Client: What is the target, and where does the binder sit?

Consultant: It is a mammalian UPAR/Ly6 domain-containing protein. The site combines strands bearing aromatic side chains with neighbouring loops rich in polar and charged ones.

Client: The target sequence is: MRGQEQILEKIASKCYFSASTGDELSVDDRHLPEIIQCRTCHIQFPREKCSRGRGLCIAVKEEACTTGKIFKNDGTLWLTFRGCLKNCANVNNIKWSVYLVNFRCCRSHDLCNEDI

The starting design, a helical minibinder of 80 residues, is: MSEIVRAFRRALRRAIRVVKNSPELRRIVEFLRVLEEGARSNEEISKIIAKRMARSIKELMEENGATEEDLEDVEEVIAQ

This is the structural model for those sequences.
């Protein structure tokens, strides 16, 4: 069913990143959305630096910064990924094969997903 | 067999031909079995993770001289 049901705005002129893509303008509540920057990393192995895709993405109204973590069945961390995710929600212990997956979402400040 | 698993397998086979002797790629090859089993239990999670892996594969292939034709399969995974 639902992962994340959500929620617009025009991109601020001071933004030096590309405009967000995949916008939906079916919003019935036209509150001014926040634009925030999020840390990206395609895949990060434990105790290693982000080897691929370290950078920034821009989260627009319906997106948030995310950190996803995949744990092995013995509880040890296997993989982390970071980025922008539409309809992001905090979810723990999603079963995926023998693994557990956690998502964390934040919109509190730029790069808020770097420490989660 | 899941569409995401089929697409990822094609992309990985192409990547093995392009990259050759890469420890980084070997770690990703080992992921294929996890993805196959994961797709049976949660397709949406499998898509998210497969697309992340495909982006890493794409970068690795580009570093190793991949052509646009070489990248077609990995791009298909990313587009899921």
């Amino acid at each position: 069913m639902r992962g994340q049901e959500q929620i617009l705005e025009k991109i601020a002129s001071k933004c030096y990143f590309s405009a967000s893509t995949g916008d939906e303008l079916s919003v019935d509540d036209r509150h001014l959305p926040e634009i925030i920057q999020c840390r990206t990393c395609h895949i990060q192995f434990p105790r290693e630096k982000c080897s691929r895709g370290r950078g920034l993405c821009i989260a627009v109204k319906e997106e948030a910064c995310t950190t996803g973590k995949i744990f092995k069945n013995d509880g040890t961390l296997w993989l982390t990924f970071r980025g922008c995710l539409k309809n992001c929600a905090n979810v723990n212990n999603i079963k995926w094969s023998v693994y557990l997956v956690n998502f964390r979402c934040c919109r509190s400040h730029d790069l808020c997903n770097e420490d989660i | 067999m899941s569409e995401i698993v089929r697409a990822f397998r094609r992309a990985l086979r192409r990547a093995i031909r392009v990259v050759k002797n890469s420890p980084e790629l070997r770690r990703i090859v080992e992921f294929l079995r996890v993805l196959e089993e994961g797709a049976r239990s949660n397709e949406e999670i499998s898509k998210i993770i497969a697309k992340r892996m495909a982006r890493s594969i794409k970068e690795l292939m580009e570093e190793n001289g991949a052509t646009e034709e070489d990248l077609e399969d990995v791009e298909e995974v990313i587009a899921q």

Consultant: Every structure and outcome here is computed, with no affinity measurement behind it. Each mutant is compared with the reference, the best design so far.

Client: Is E to K at position 24, with F to G at position 31, a predicted improvement?

Consultant: No, it's predicted to be a large step backward, with no reliable pose. In the binder's second helix, E24 forms a salt bridge with target R52, and F31 rests on target W78 and W96. Charge reversal and loss of the ring could each be responsible.

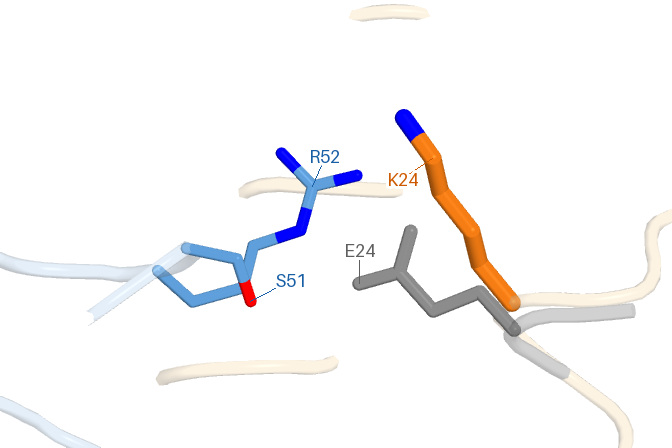
E to K at position 24 near target S51 and R52, with the old side chain gray, the new one orange and target residues blue. Only one of the repeated predictions is pictured each time, with dashes for its possible hydrogen bonds; only those that persist from model to model count as bonds in the text.

Client: Could V to P at position 34 weaken the modelled interaction?

Consultant: Unlikely; it is predicted to strengthen it, and becomes the reference. Valine touches target W78, W96 and Y99. Proline keeps the latter two, while binder L35 gains W96. Proline may reshape the second helix to suit these rings.

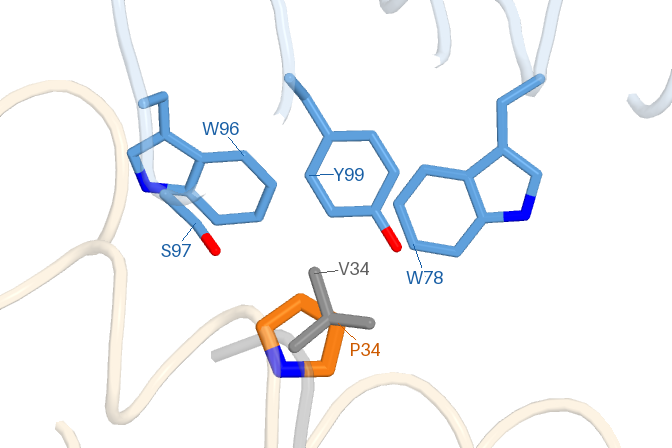
V to P at position 34 beside target W78, W96 and Y99.

Client: Is predicted binding worse or better with E to R at position 24?

Consultant: Worse. The salt bridge to target R52 gives way to two positive charges close together, which probably repel. Binder L35 also loses target W96.

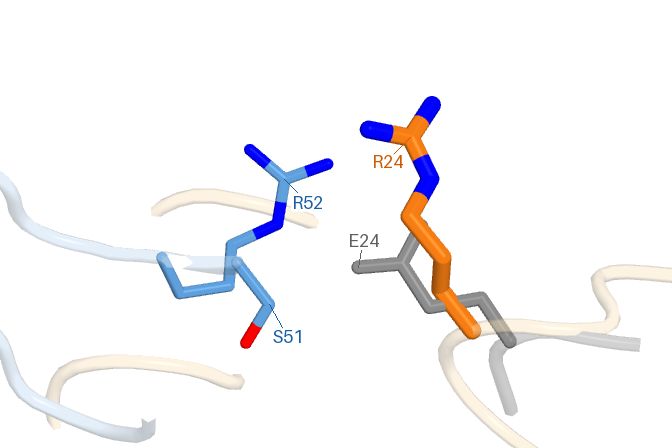
E to R at position 24 near target S51 and R52.

Client: Does F to L at position 31, with M to A at position 53, weaken or strengthen the computed grip?

Consultant: It strengthens it in the prediction, so both substitutions enter the reference. Leucine retains phenylalanine's contacts with target W78 and L79, while alanine, in the third helix, only grazes target I43, where methionine packs. Smaller side chains may let the helices settle better, but neither can be credited alone.

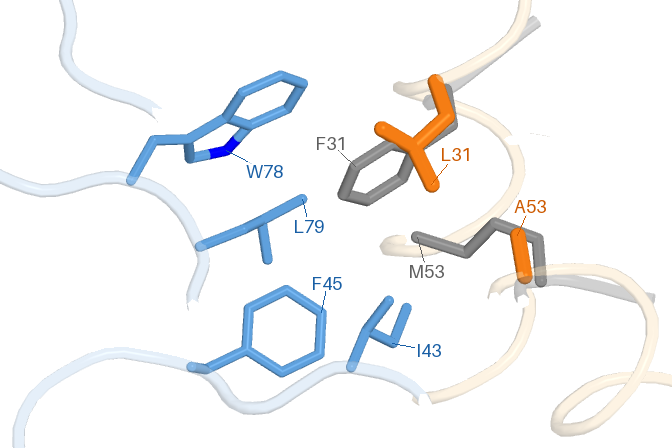
F to L at position 31 and M to A at position 53, with target I43, F45, W78 and L79.

Client: Hypothetically, would S to E at position 46, with I to L at position 49, make predicted binding worse or better?

Consultant: Much worse, with no dependable pose predicted. In the third helix, S46 hydrogen-bonds to target W96, and I49 nestles against target I70 and W96. A longer, charged side chain or different branching could spoil that fit.

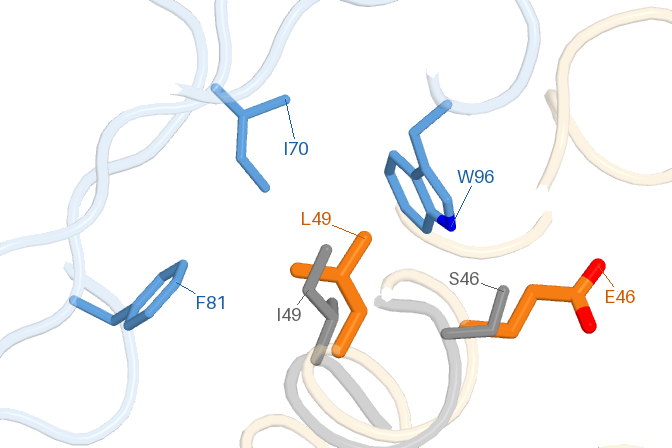
S to E at position 46 and I to L at position 49, overlaid on the earlier pose near target I70, F81 and W96.

Client: Does N to M at position 42 improve on the reference?

Consultant: No, the prediction is a big step backward. In the loop between the second and third helices, asparagine brushes target Q4, I94, K95 and W96. Methionine packs only against Q4, and binder E37 loses target S97. This turn may need a small polar residue.

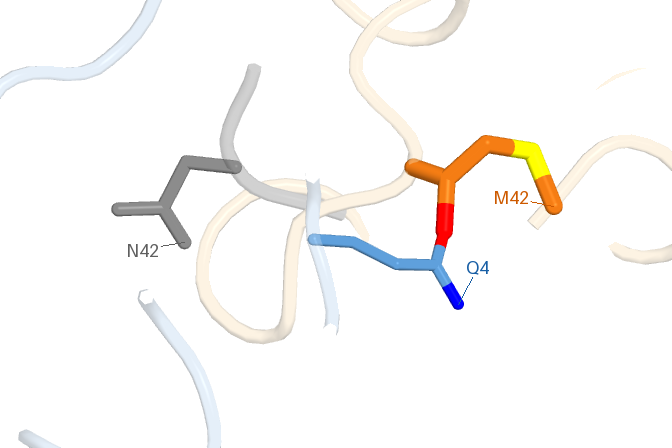
N to M at position 42 near target Q4, with the old binder overlaid on the new pose.

Client: Could R to F at position 55, with E to I at position 63, weaken the modelled interaction?

Consultant: Yes, weakening is expected. Phenylalanine keeps arginine's contact with target H42, but isoleucine cannot replace E63's salt bridge to target R52, and binder E59 loses its bridge too. Lost charge pairing is a plausible cause, despite new hydrogen bonds elsewhere.

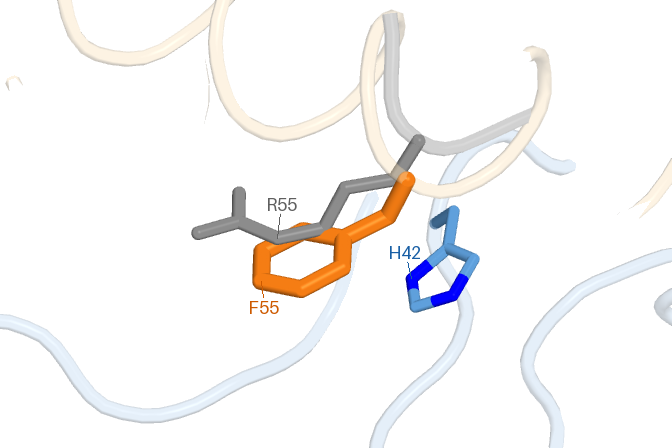
R to F at position 55 beside target H42.

Client: Is predicted binding worse or better with I to G at position 28 and E to F at position 59?

Consultant: Worse. Phenylalanine lies against target H42 and G53, giving up glutamate's hydrogen bond to H42 and salt bridge to target R52. Position 28 has no steady target contact either way, though glycine could loosen the second helix.

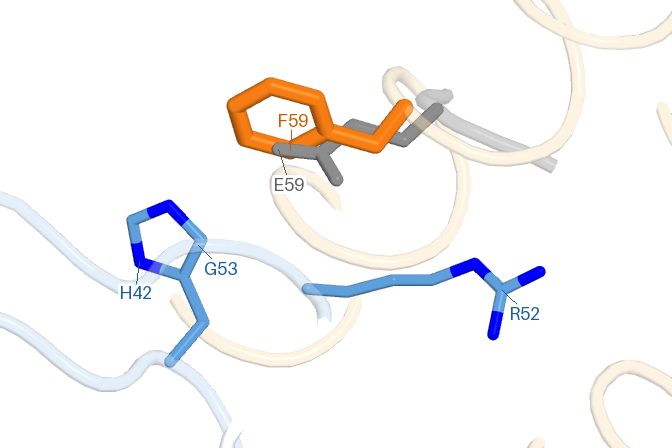
E to F at position 59 among target H42, R52 and G53.

Client: Does E to P at position 30 weaken or strengthen the computed grip?

Consultant: Neither; the predicted grip is essentially unchanged, so the reference stays. Proline packs against target W78, which glutamate merely skims, but that brings no evident gain.

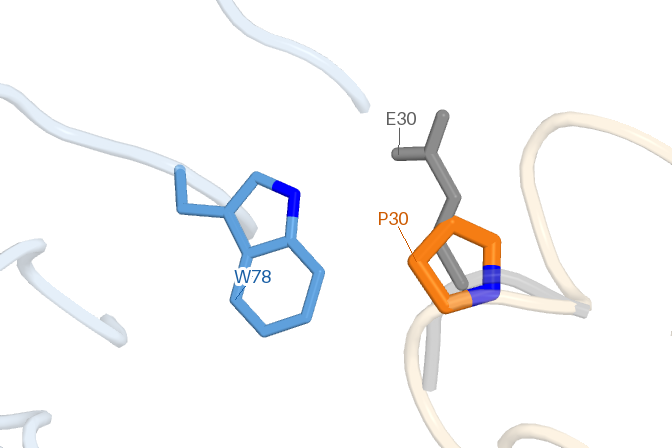
E to P at position 30 beside target W78.

Client: Would R to Y at position 52, with R to L at position 55, make the binder worse or better in the model?

Consultant: Worse, as modelled. Binder R52 hydrogen-bonds to the backbone of target C41, H42 and R82. Tyrosine still packs against target H42 and F81, but its backbone bond is to C84 alone. Leucine keeps position 55 against H42, while binder E59 loses its bond there. Extra packing apparently fails to repay the polar losses.

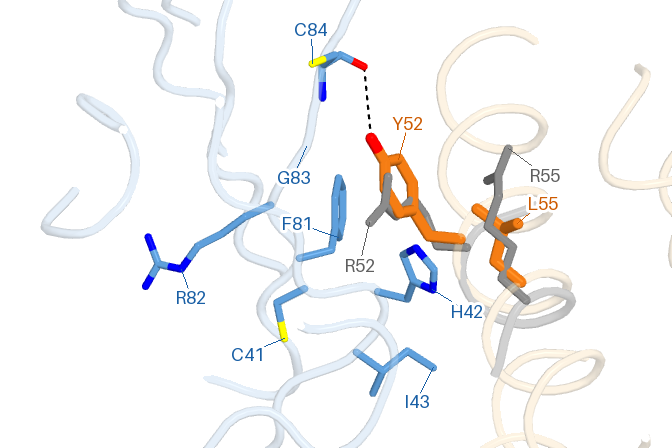
R to Y at position 52 and R to L at position 55, near target C41, H42, F81, R82 and C84.

Client: Is I to T at position 49 a predicted improvement?

Consultant: No, it's an expected step backward. Threonine keeps target W96 but loses I70. It is probably too small and polar for this hydrophobic patch.

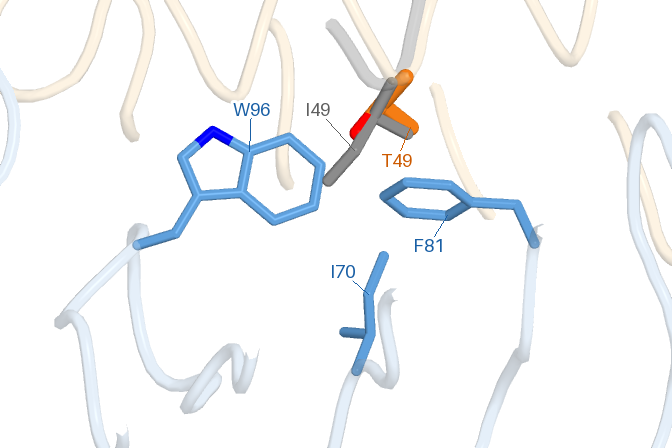
I to T at position 49 near target I70, F81 and W96.

Client: Could R to M at position 27 weaken the modelled interaction?

Consultant: Yes, it is predicted to weaken it greatly. Both side chains reach from the second helix to target F45, but only arginine forms a salt bridge with target E48. That suggests the charge matters.

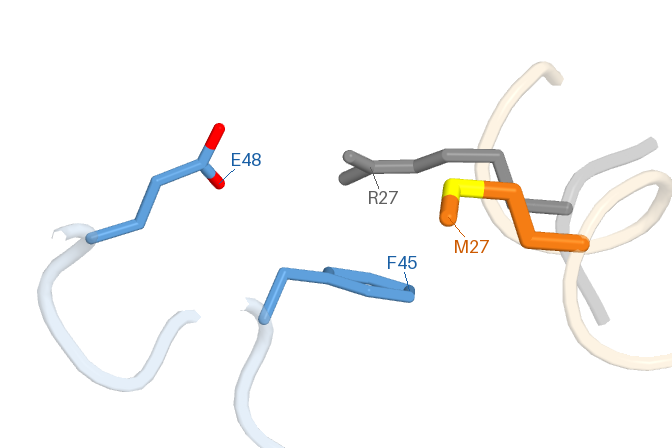
R to M at position 27 beside target F45 and E48.

Client: Is predicted binding worse or better with R to E at position 27 and P to V at position 34?

Consultant: Far worse. Glutamate still touches target F45 but cannot pair with E48. Valine meets the same three target rings as proline, W78, W96 and Y99, yet undoes an earlier gain. Both substitutions probably contribute.

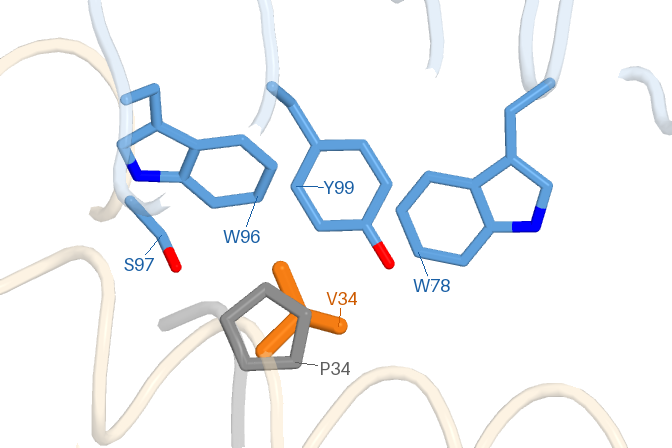
P to V at position 34 beside target W78, W96 and Y99.

Client: Does E to P at position 30, with G to E at position 38, weaken or strengthen the computed grip?

Consultant: It strengthens it in the prediction, and both join the reference. Glycine hardly reaches target W96 and S97; glutamate packs against both and hydrogen-bonds to the S97 backbone. Binder L31 and N42 also gain W96. P30 again meets target W78, but was neutral alone, so E38 likely drives the gain, possibly with its help.

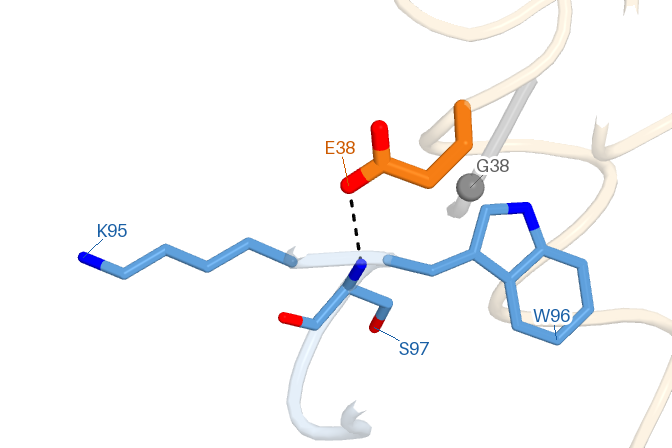
G to E at position 38 near target K95, W96 and S97.

Client: Hypothetically, would R to E at position 40, with E to R at position 44, make predicted binding worse or better?

Consultant: Much worse; no convincing pose emerges. These binder residues flank the loop between the second and third helices, and neither steadily touches the target, so contacts don't explain it.

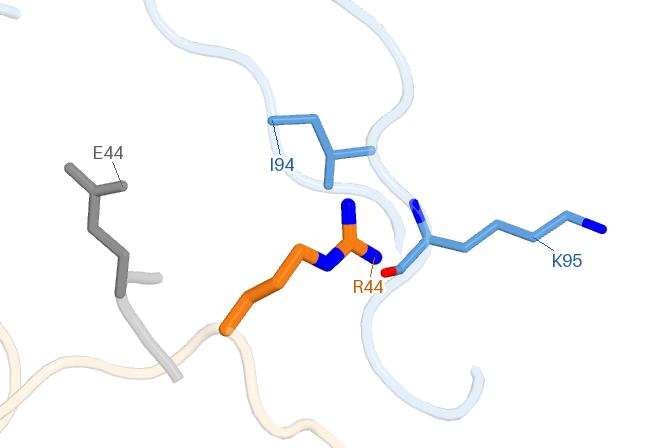
E to R at position 44, overlaid on the earlier pose near target I94 and K95.

Client: Is E to R at position 44 alone an improvement?

Consultant: No, it's a large predicted setback, again without a reliable pose, so this substitution suffices. Perhaps E44 stabilizes the start of the third helix, where negative charge is generally favourable.

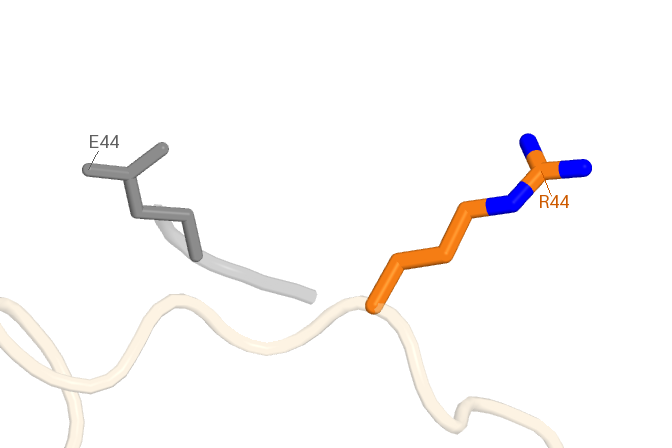
E to R at position 44, overlaid on the earlier pose, with no target residue close enough to draw.

Client: Could E to R at position 44, with S to A at position 56, weaken the modelled interaction?

Consultant: Yes, severe weakening is predicted, and the pose remains uncertain. Binder S56 normally lies against target R52. Alanine offers no rescue, and its own effect is masked by R44.

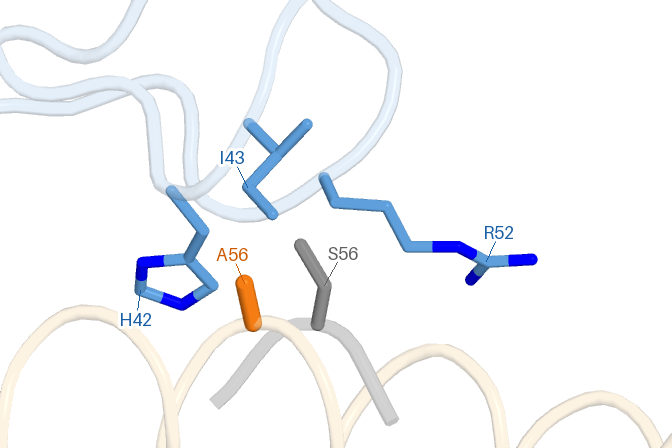
S to A at position 56, overlaid on the earlier pose near target H42, I43 and R52.

Client: Which design comes out best?

Consultant: The one carrying P30, L31, P34, E38 and A53. It is predicted to bind far better than the start, with a confidently modelled interface. Its sequence is: MSEIVRAFRRALRRAIRVVKNSPELRRIVPLLRPLEEEARSNEEISKIIAKRAARSIKELMEENGATEEDLEDVEEVIAQ

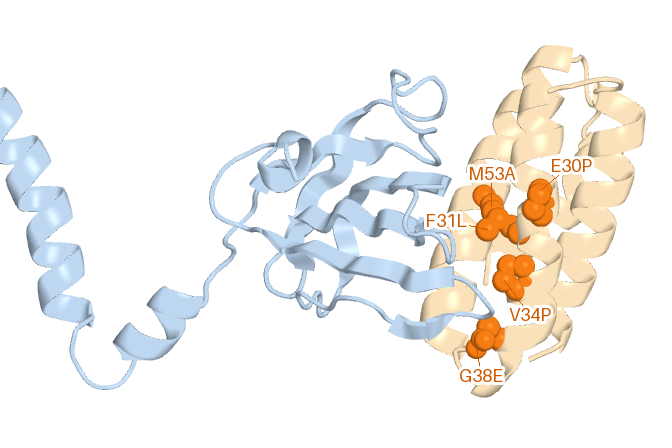
The final complex, with the target pale blue, the binder pale orange and side chains that differ from the start as orange spheres.

Client: What does this target want from a binder?

Consultant: The predictions favor compact hydrophobic side chains, binder L31, P34, I45, I48 and I49, across the patch formed by target I70, W78, F81, W96 and Y99. Around target W96 and S97, they favor polar partners: binder E38, N42 and S46.

At the charged loops, they favor binder R27 against target E48, and the acidic E24, E59 and E63 around target R52, while binder R52 bonds to the target backbone. They argue against reversing those charges or trading them for hydrophobic packing, and against threonine at 49, methionine at 42 or arginine at 44, even though E44 makes no steady target contact.